The binder covered a largely hydrophobic stretch of strands on the ATP synthase epsilon chain, along with a neighboring loop and part of a helix. Both the complexes and the binding outcomes described here were computed, not measured.

Target sequence: MALTVRVIAPDKTVWDSSAEEVILPSTTGQLGILSGHAPLLTALETGVLRVRSDKNWVPIAVMGGFAEIEKNEVTILVNGAERGESIDLEAARTAYTEAEAKFAQADQSGSKQEQLQATQALKRARARLQAAGGQA

Starting binder sequence: MARFEFEAAAASALDRFRRRFEGYTIDVWLDGDTIYAELRADDPDVEPSREVLLWAFFLGDQVREDLGLDDGYSIEVRVRR

Modelled complex:
Amino acid sequence: MALTVRVIAPDKTVWDSSAEEVILPSTTGQLGILSGHAPLLTALETGVLRVRSDKNWVPIAVMGGFAEIEKNEVTILVNGAERGESIDLEAARTAYTEAEAKFAQADQSGSKQEQLQATQALKRARARLQAAGGQA
Amino acid sequence: MARFEFEAAAASALDRFRRRFEGYTIDVWLDGDTIYAELRADDPDVEPSREVLLWAFFLGDQVREDLGLDDGYSIEVRVRR
């Protein structure tokens, strides 16, 4: 038996088909879902969601959200999502380096708002780079 | 926070989330430390689904994040008949 998986962002649906396994970037750590999993609702952090389909892992950068599992259906609602294959690796690497620099500047700024914004931007850039196959 | 900053962030987020609220009217505002996301189904016989309520929460969360606000600001989802 397979999972029915939907990965839905506000502006698009990024995945809507079957899968053998899903690895969620849950706030409590990586969580693997196979068919027969008990019902679950969990929060997701910004990170890399992985879907196994046809023996291949498909990485998807996700920008926080929730996953609900019930009756072999996995519904993943996120603030943003991009398949790793659609992400330009070198652009993601550059964006990550720029986000690191801005984070360092904000860390020394004394502004809580600037620090929070820089932290979130760095997390997003890291997720995109990792989904594209890069190392962060 | 300036009212224009909140209104601009809310408008931007609403435009991005537009497809998730088809069939609904949704309003977003800030009062004190709470960001309110209130939705009403255009058809009064429709009860909002769990999914659309989660999208309303995400809308508030996106506005909060766009403005650099931390979790000291809460998000409240309301349904209006």

The binder's first helix lay against the target's Pro10 loop, while its second crossed the strands at Phe66, Leu77 and Asn79 and reached the helix bearing Gln113. Each trial altered the baseline, the best binder so far.

The first trial was Leu67Asn, late in the second helix, where leucine's backbone hydrogen-bonded to the target's Gln113. With this change introduced, predicted affinity fell sharply. No reliable pose emerged. Asparagine could offer the same backbone bond, so leucine may have mattered for supporting the binder's own helix.

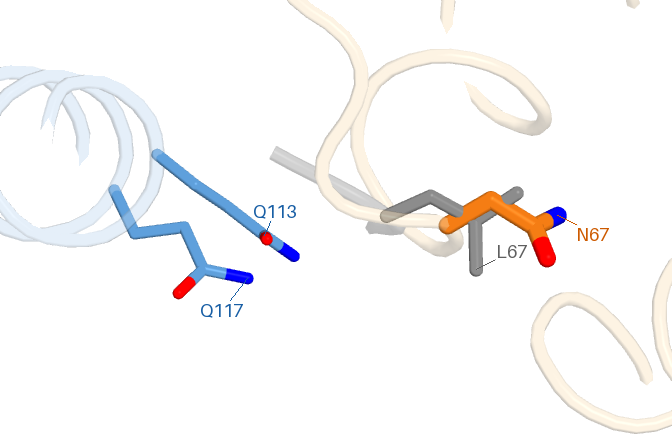
Leu67Asn near the target's Gln113 and Gln117, with the old side chain gray, the new one orange and target residues blue. These views use one predicted model apiece and draw its polar contacts as dashes; only those that persist from model to model count as bonds in the text.

Phe58Asp/Asp61Glu altered the middle of that helix. Phe58 rested on the target's Gly65, Phe66, Leu77 and Val78, and Asp61 hydrogen-bonded to its Asn79. Modified this way, the binder lost much of its modelled affinity and had no dependable placement. Burying a charge on a hydrophobic patch was a plausible cause, though the changes were not separated.

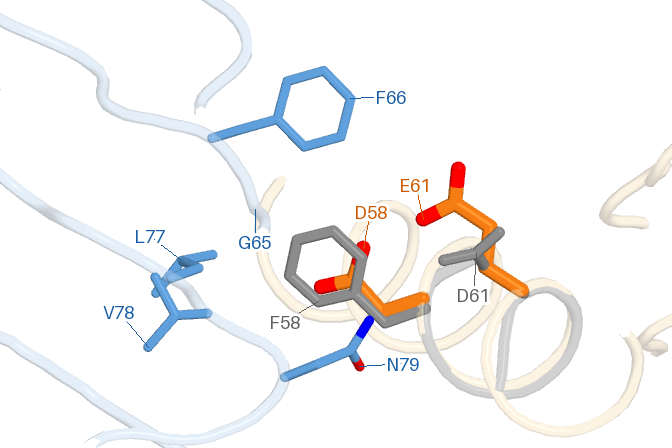
Phe58Asp/Asp61Glu with the target's Gly65, Phe66, Leu77 and Asn79.

Next came Arg16Gln/Leu69Ile. Arg16, in the first helix, lay against the target's Pro10 and hydrogen-bonded to its Asn79 backbone, while the loop residue Leu69 grazed the target's Leu116. The predicted outcome against the baseline was a large loss. The docking became uncertain; glutamine may have lacked arginine's reach, but either change could have been responsible.

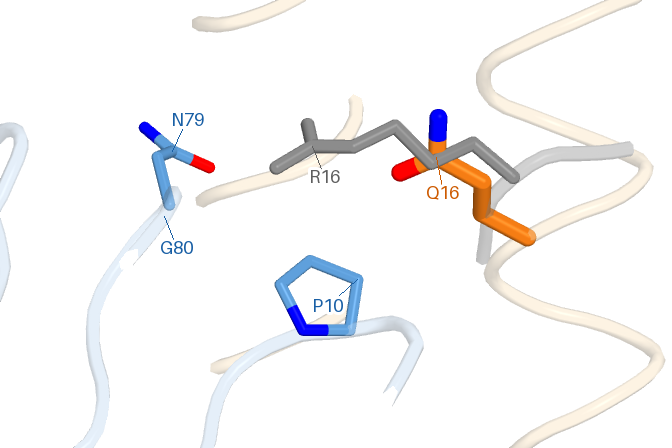
Arg16Gln near the target's Pro10, Asn79 and Gly80.

Arg16Trp tested that same link between the target's Pro10 and Asn79 alone. Per the model, it probably impaired recognition severely. Again no pose was convincing. Together, these trials suggested that the site suited a long, flexible, positive side chain.

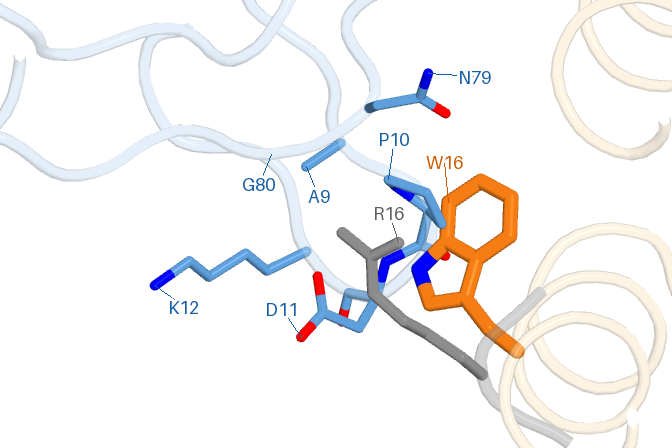
Arg16Trp near the target's Pro10, Asp11 and Asn79.

Arg50Ile replaced a second-helix residue that formed a salt bridge with the target's Glu68. With isoleucine swapped in, the binder was expected to bind much like the baseline, which was retained. Ile50 only brushed Glu68, and the binder's Glu51 sat near that like charge, while its Phe58 gained contact with the target's Asn79. The bridge seemed dispensable, perhaps because water competes for exposed charges.

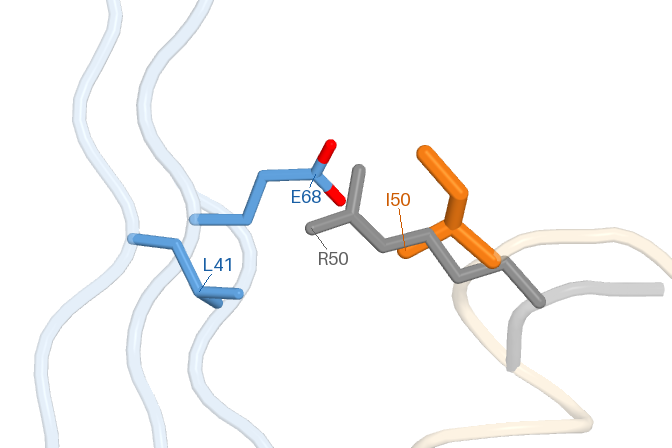
Arg50Ile beside the target's Leu41 and Glu68.

In Glu51Ile/Glu65Gln, Glu51 had paired with the target's Arg6 and touched Leu77, while Glu65 had paired with its Arg124 and touched Gln120. With both changes introduced, computed affinity held steady, and neither was kept. Ile51 still met Leu77, but Gln65 only skimmed Asn79 and Gln120. These salt bridges, too, appeared to contribute little.

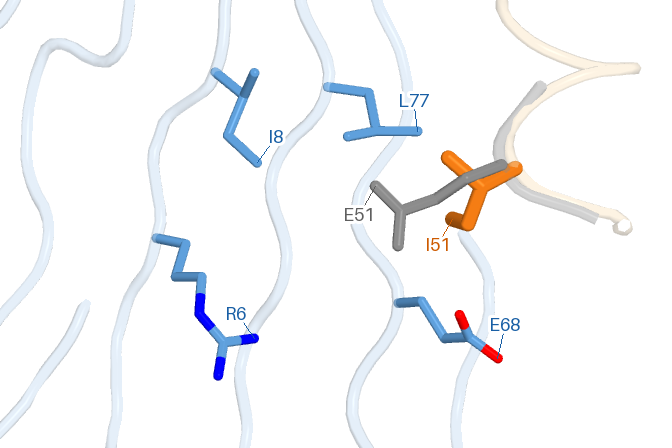
Glu51Ile with the target's Arg6, Ile8, Glu68 and Leu77.

Arg20Gln shortened a first-helix residue that leaned on the target's Pro10 and hydrogen-bonded to the backbones of Ala9 and Pro10. This modification raised predicted affinity and became the baseline. Gln20 kept the Pro10 packing and hydrogen bond, so a neutral donor apparently sufficed. Elsewhere, the binder's Arg50 gained a bridge to the target's Glu70 and its Leu54 shifted from Leu77 to Glu68, while its Arg16 lost the Asn79 bond and its Glu65 the Arg124 bridge. This mixed exchange did not clearly explain the gain.

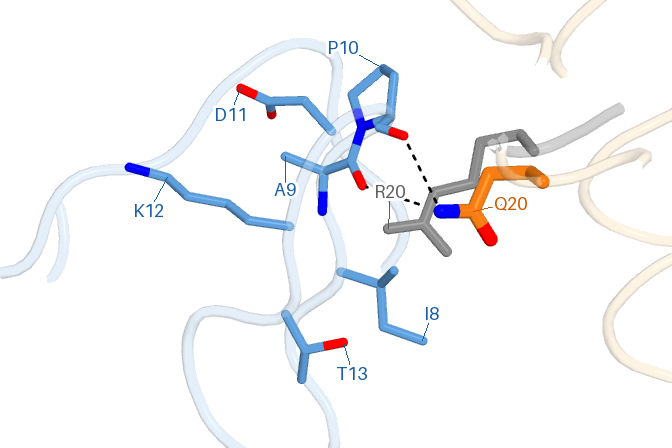
Arg20Gln beside the target's Ala9, Pro10 and Asp11.

Arg50Lys/Leu54Met followed, with Arg50 now bridging the target's Glu68 and Glu70, and Leu54 resting on Glu68. Relative to the baseline, the modelled result was a loss. Lys50 kept Glu68 but not Glu70, and Met54 lay on Leu77. Since position 50 had tolerated isoleucine earlier, the more flexible methionine was a reasonable but unproven suspect.

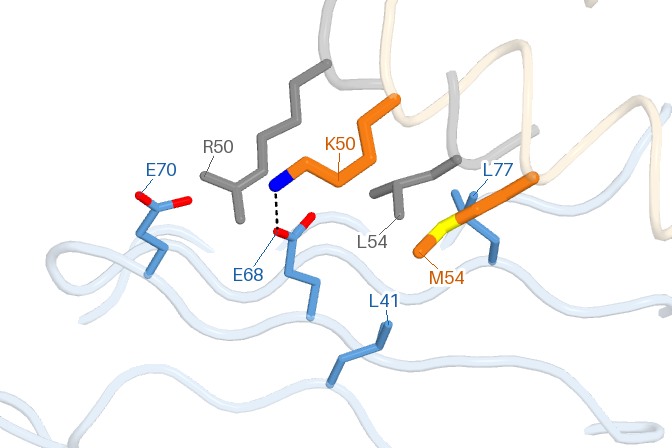
Arg50Lys/Leu54Met with the target's Leu41, Glu68, Glu70 and Leu77.

Tyr24Phe/Phe58Ile combined a strand position lacking steady target contact with the ring covering the target's Gly65, Phe66, Leu77, Val78 and Asn79. Per the model, the pair probably enhanced recognition greatly, and both were carried forward. Ile58 kept those contacts except Val78, Phe24 stayed off the interface, and the binder's Arg16 regained its hold on Pro10 and Asn79. A smaller hydrophobic side chain may have seated the helix better, though Phe24 could have helped through the fold.

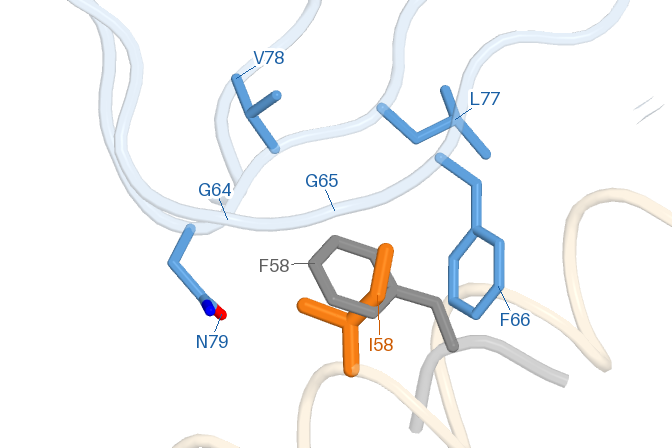
Phe58Ile against the target's Gly65, Phe66, Leu77 and Asn79.

Leu54Tyr/Gln62His changed two second-helix residues, Leu54 now lying on the target's Phe66 and Leu77, and Gln62 on its Asn79. The swap left a far weaker predicted binder. No trustworthy pose remained, and either ring might have crowded the strands.

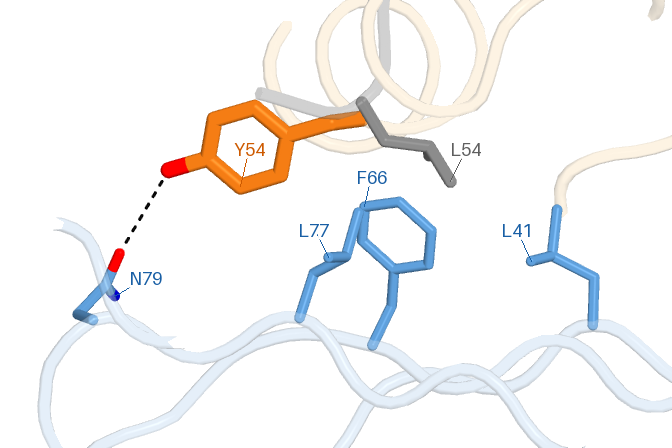
Leu54Tyr with the target's Leu41, Phe66, Leu77 and Asn79.

Asp61Met replaced an aspartate that by now scarcely reached the target's Asn79. With methionine introduced, expected affinity was essentially unchanged, and the baseline stood. Met61 settled against the target's Phe66 without evident benefit. This tolerance hinted that Phe58Asp had been the costlier half of the earlier pair.

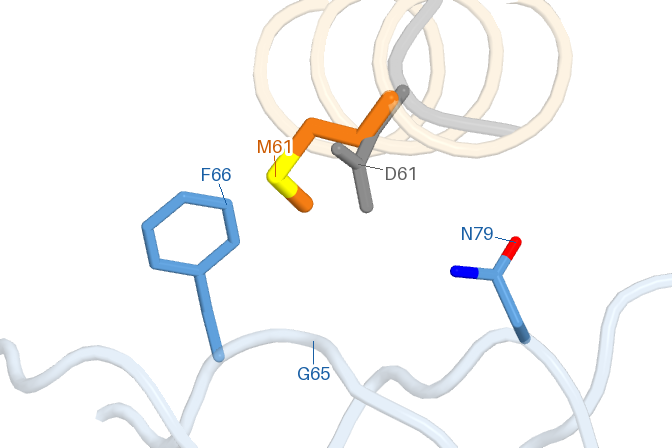
Asp61Met near the target's Gly65, Phe66 and Asn79.

Arg50Leu/Leu54Tyr exchanged the arginine paired with the target's Glu68 and the leucine on its Phe66 and Leu77. So modified, the binder dropped steeply in predicted affinity and could not be placed reliably. Tyrosine at 54 was common to this loss and the one with His62, pointing toward excess bulk there.

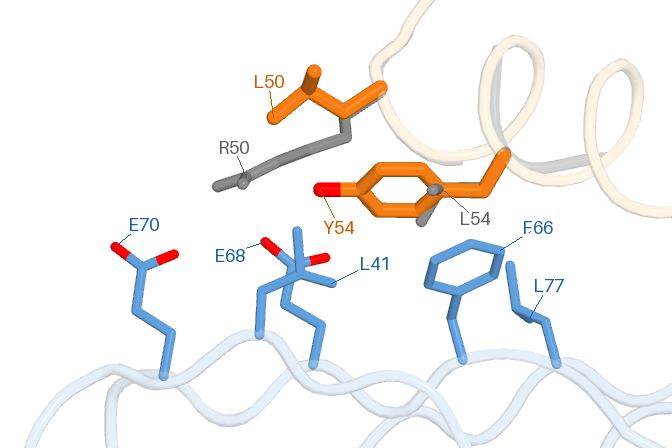
Arg50Leu/Leu54Tyr with the target's Leu41, Phe66, Glu68 and Leu77.

Leu54Phe/Leu67Asn revisited that leucine and the one whose backbone bonded to the target's Gln113. The computed outcome against the baseline was a heavy loss, with no credible pose. Leu67Asn had been damaging alone, so this said little about phenylalanine.

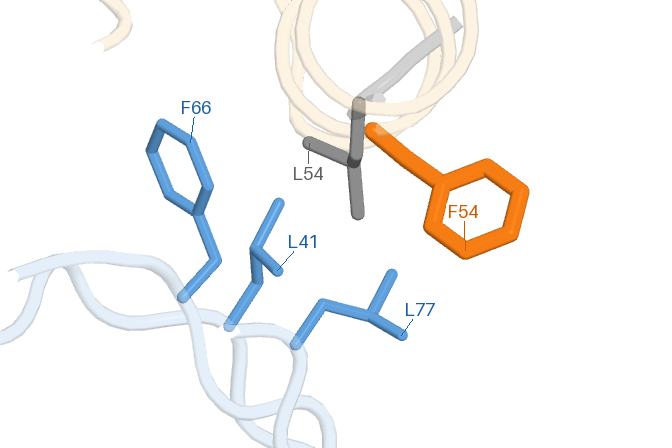
Leu54Phe beside the target's Leu41, Phe66 and Leu77.

Phe17Leu/Trp55Phe shrank an aromatic residue in each helix. Phe17 touched the target's Pro10, and Trp55 spanned its Ile8, Ala9, Pro10 and Leu77. Per the model, the pair probably impaired recognition badly, and the binding mode became unclear. Aromatic faces pack well on proline, and smaller side chains may have left gaps, though their separate effects were unknown.

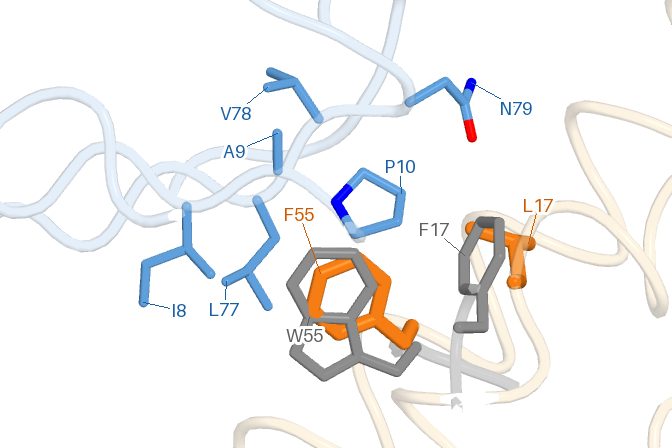
Phe17Leu/Trp55Phe around the target's Ile8, Ala9, Pro10 and Leu77.

Arg40Glu/Gln62Asn reversed a strand charge with no lasting target contact and shortened the glutamine on the target's Asn79. Swapping these in gave a stronger predicted binder, which became the baseline. Asn62 added a hydrogen bond to Asn79 while still packing there, and the binder's Leu54 reached the target's Leu41. The shorter amide probably aligned better, but an indirect effect of Glu40, still off the interface, could not be excluded.

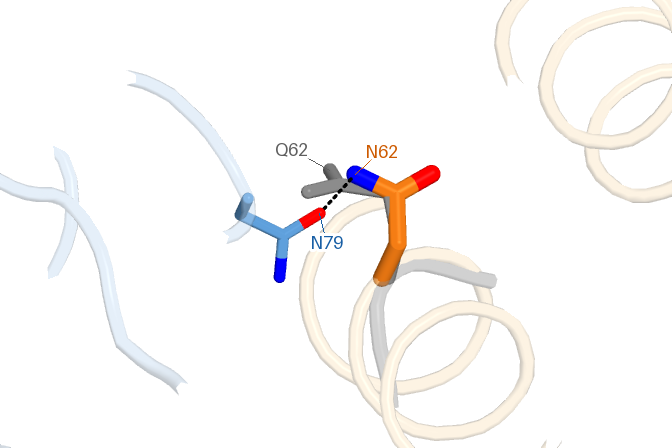
Gln62Asn beside the target's Asn79.

In Arg50Asn/Ile58Thr, Arg50 had touched the target's Leu41 and paired with Glu68, while Ile58 had covered its Gly65, Phe66, Leu77 and Asn79. With these changes introduced, modelled affinity fell drastically, and no pose was well supported. As with aspartate, polarity at 58 likely suited the patch poorly, although Asn50 may have contributed.

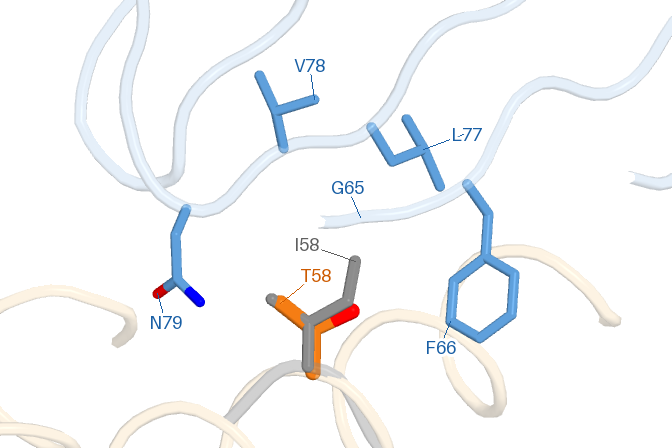
Ile58Thr against the target's Gly65, Phe66, Leu77 and Asn79.

Asp31Glu/Asp33Lys altered a strand residue and a loop residue, neither in steady contact with the target. Predicted affinity held steady through this modification, which was not kept. Both new side chains stayed clear of the interface, and the binder's Glu65 lost its bridge to the target's Arg124 at no apparent cost.

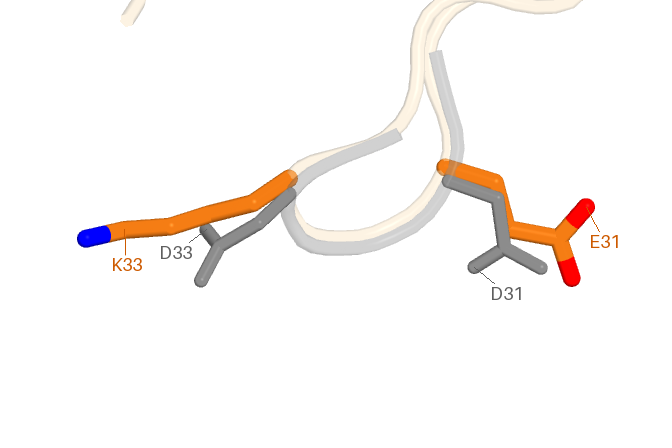
Asp31Glu/Asp33Lys, with no target residue close enough to be drawn.

The best design carried Arg20Gln, Tyr24Phe, Arg40Glu, Phe58Ile and Gln62Asn. It was predicted to bind far better than the starting binder, with a confidently modelled interface.

Final binder sequence: MARFEFEAAAASALDRFRRQFEGFTIDVWLDGDTIYAELEADDPDVEPSREVLLWAFILGDNVREDLGLDDGYSIEVRVRR

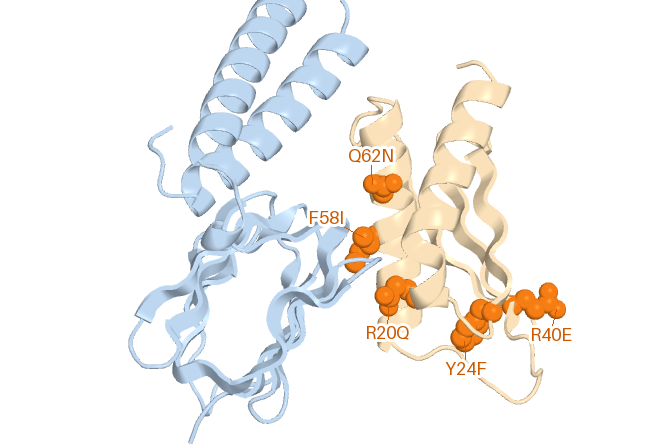
The whole final complex, with the target pale blue, the binder pale orange and side chains differing from the start as orange spheres.

The predictions favored a closely fitted hydrophobic center on the target's Phe66 and Leu77, supplied by the binder's Leu54 and Ile58, with its aromatic Phe17 and Trp55 against the target's Pro10. Around that center, they favored hydrogen-bonding side chains: the binder's long Arg16 and short Asn62 toward the target's Asn79, and its neutral Gln20 toward the Pro10 backbone. Leucine was also preferred to asparagine at binder position 67. The salt bridges from binder positions 50, 51 and 65 looked negotiable, and methionine at 61 added little. Designs fared worst in the models when they carried polar residues at binder positions 58 or 67, rings at 54, smaller side chains at 17 and 55, or a replacement for Arg16, although several of these were tested only in pairs.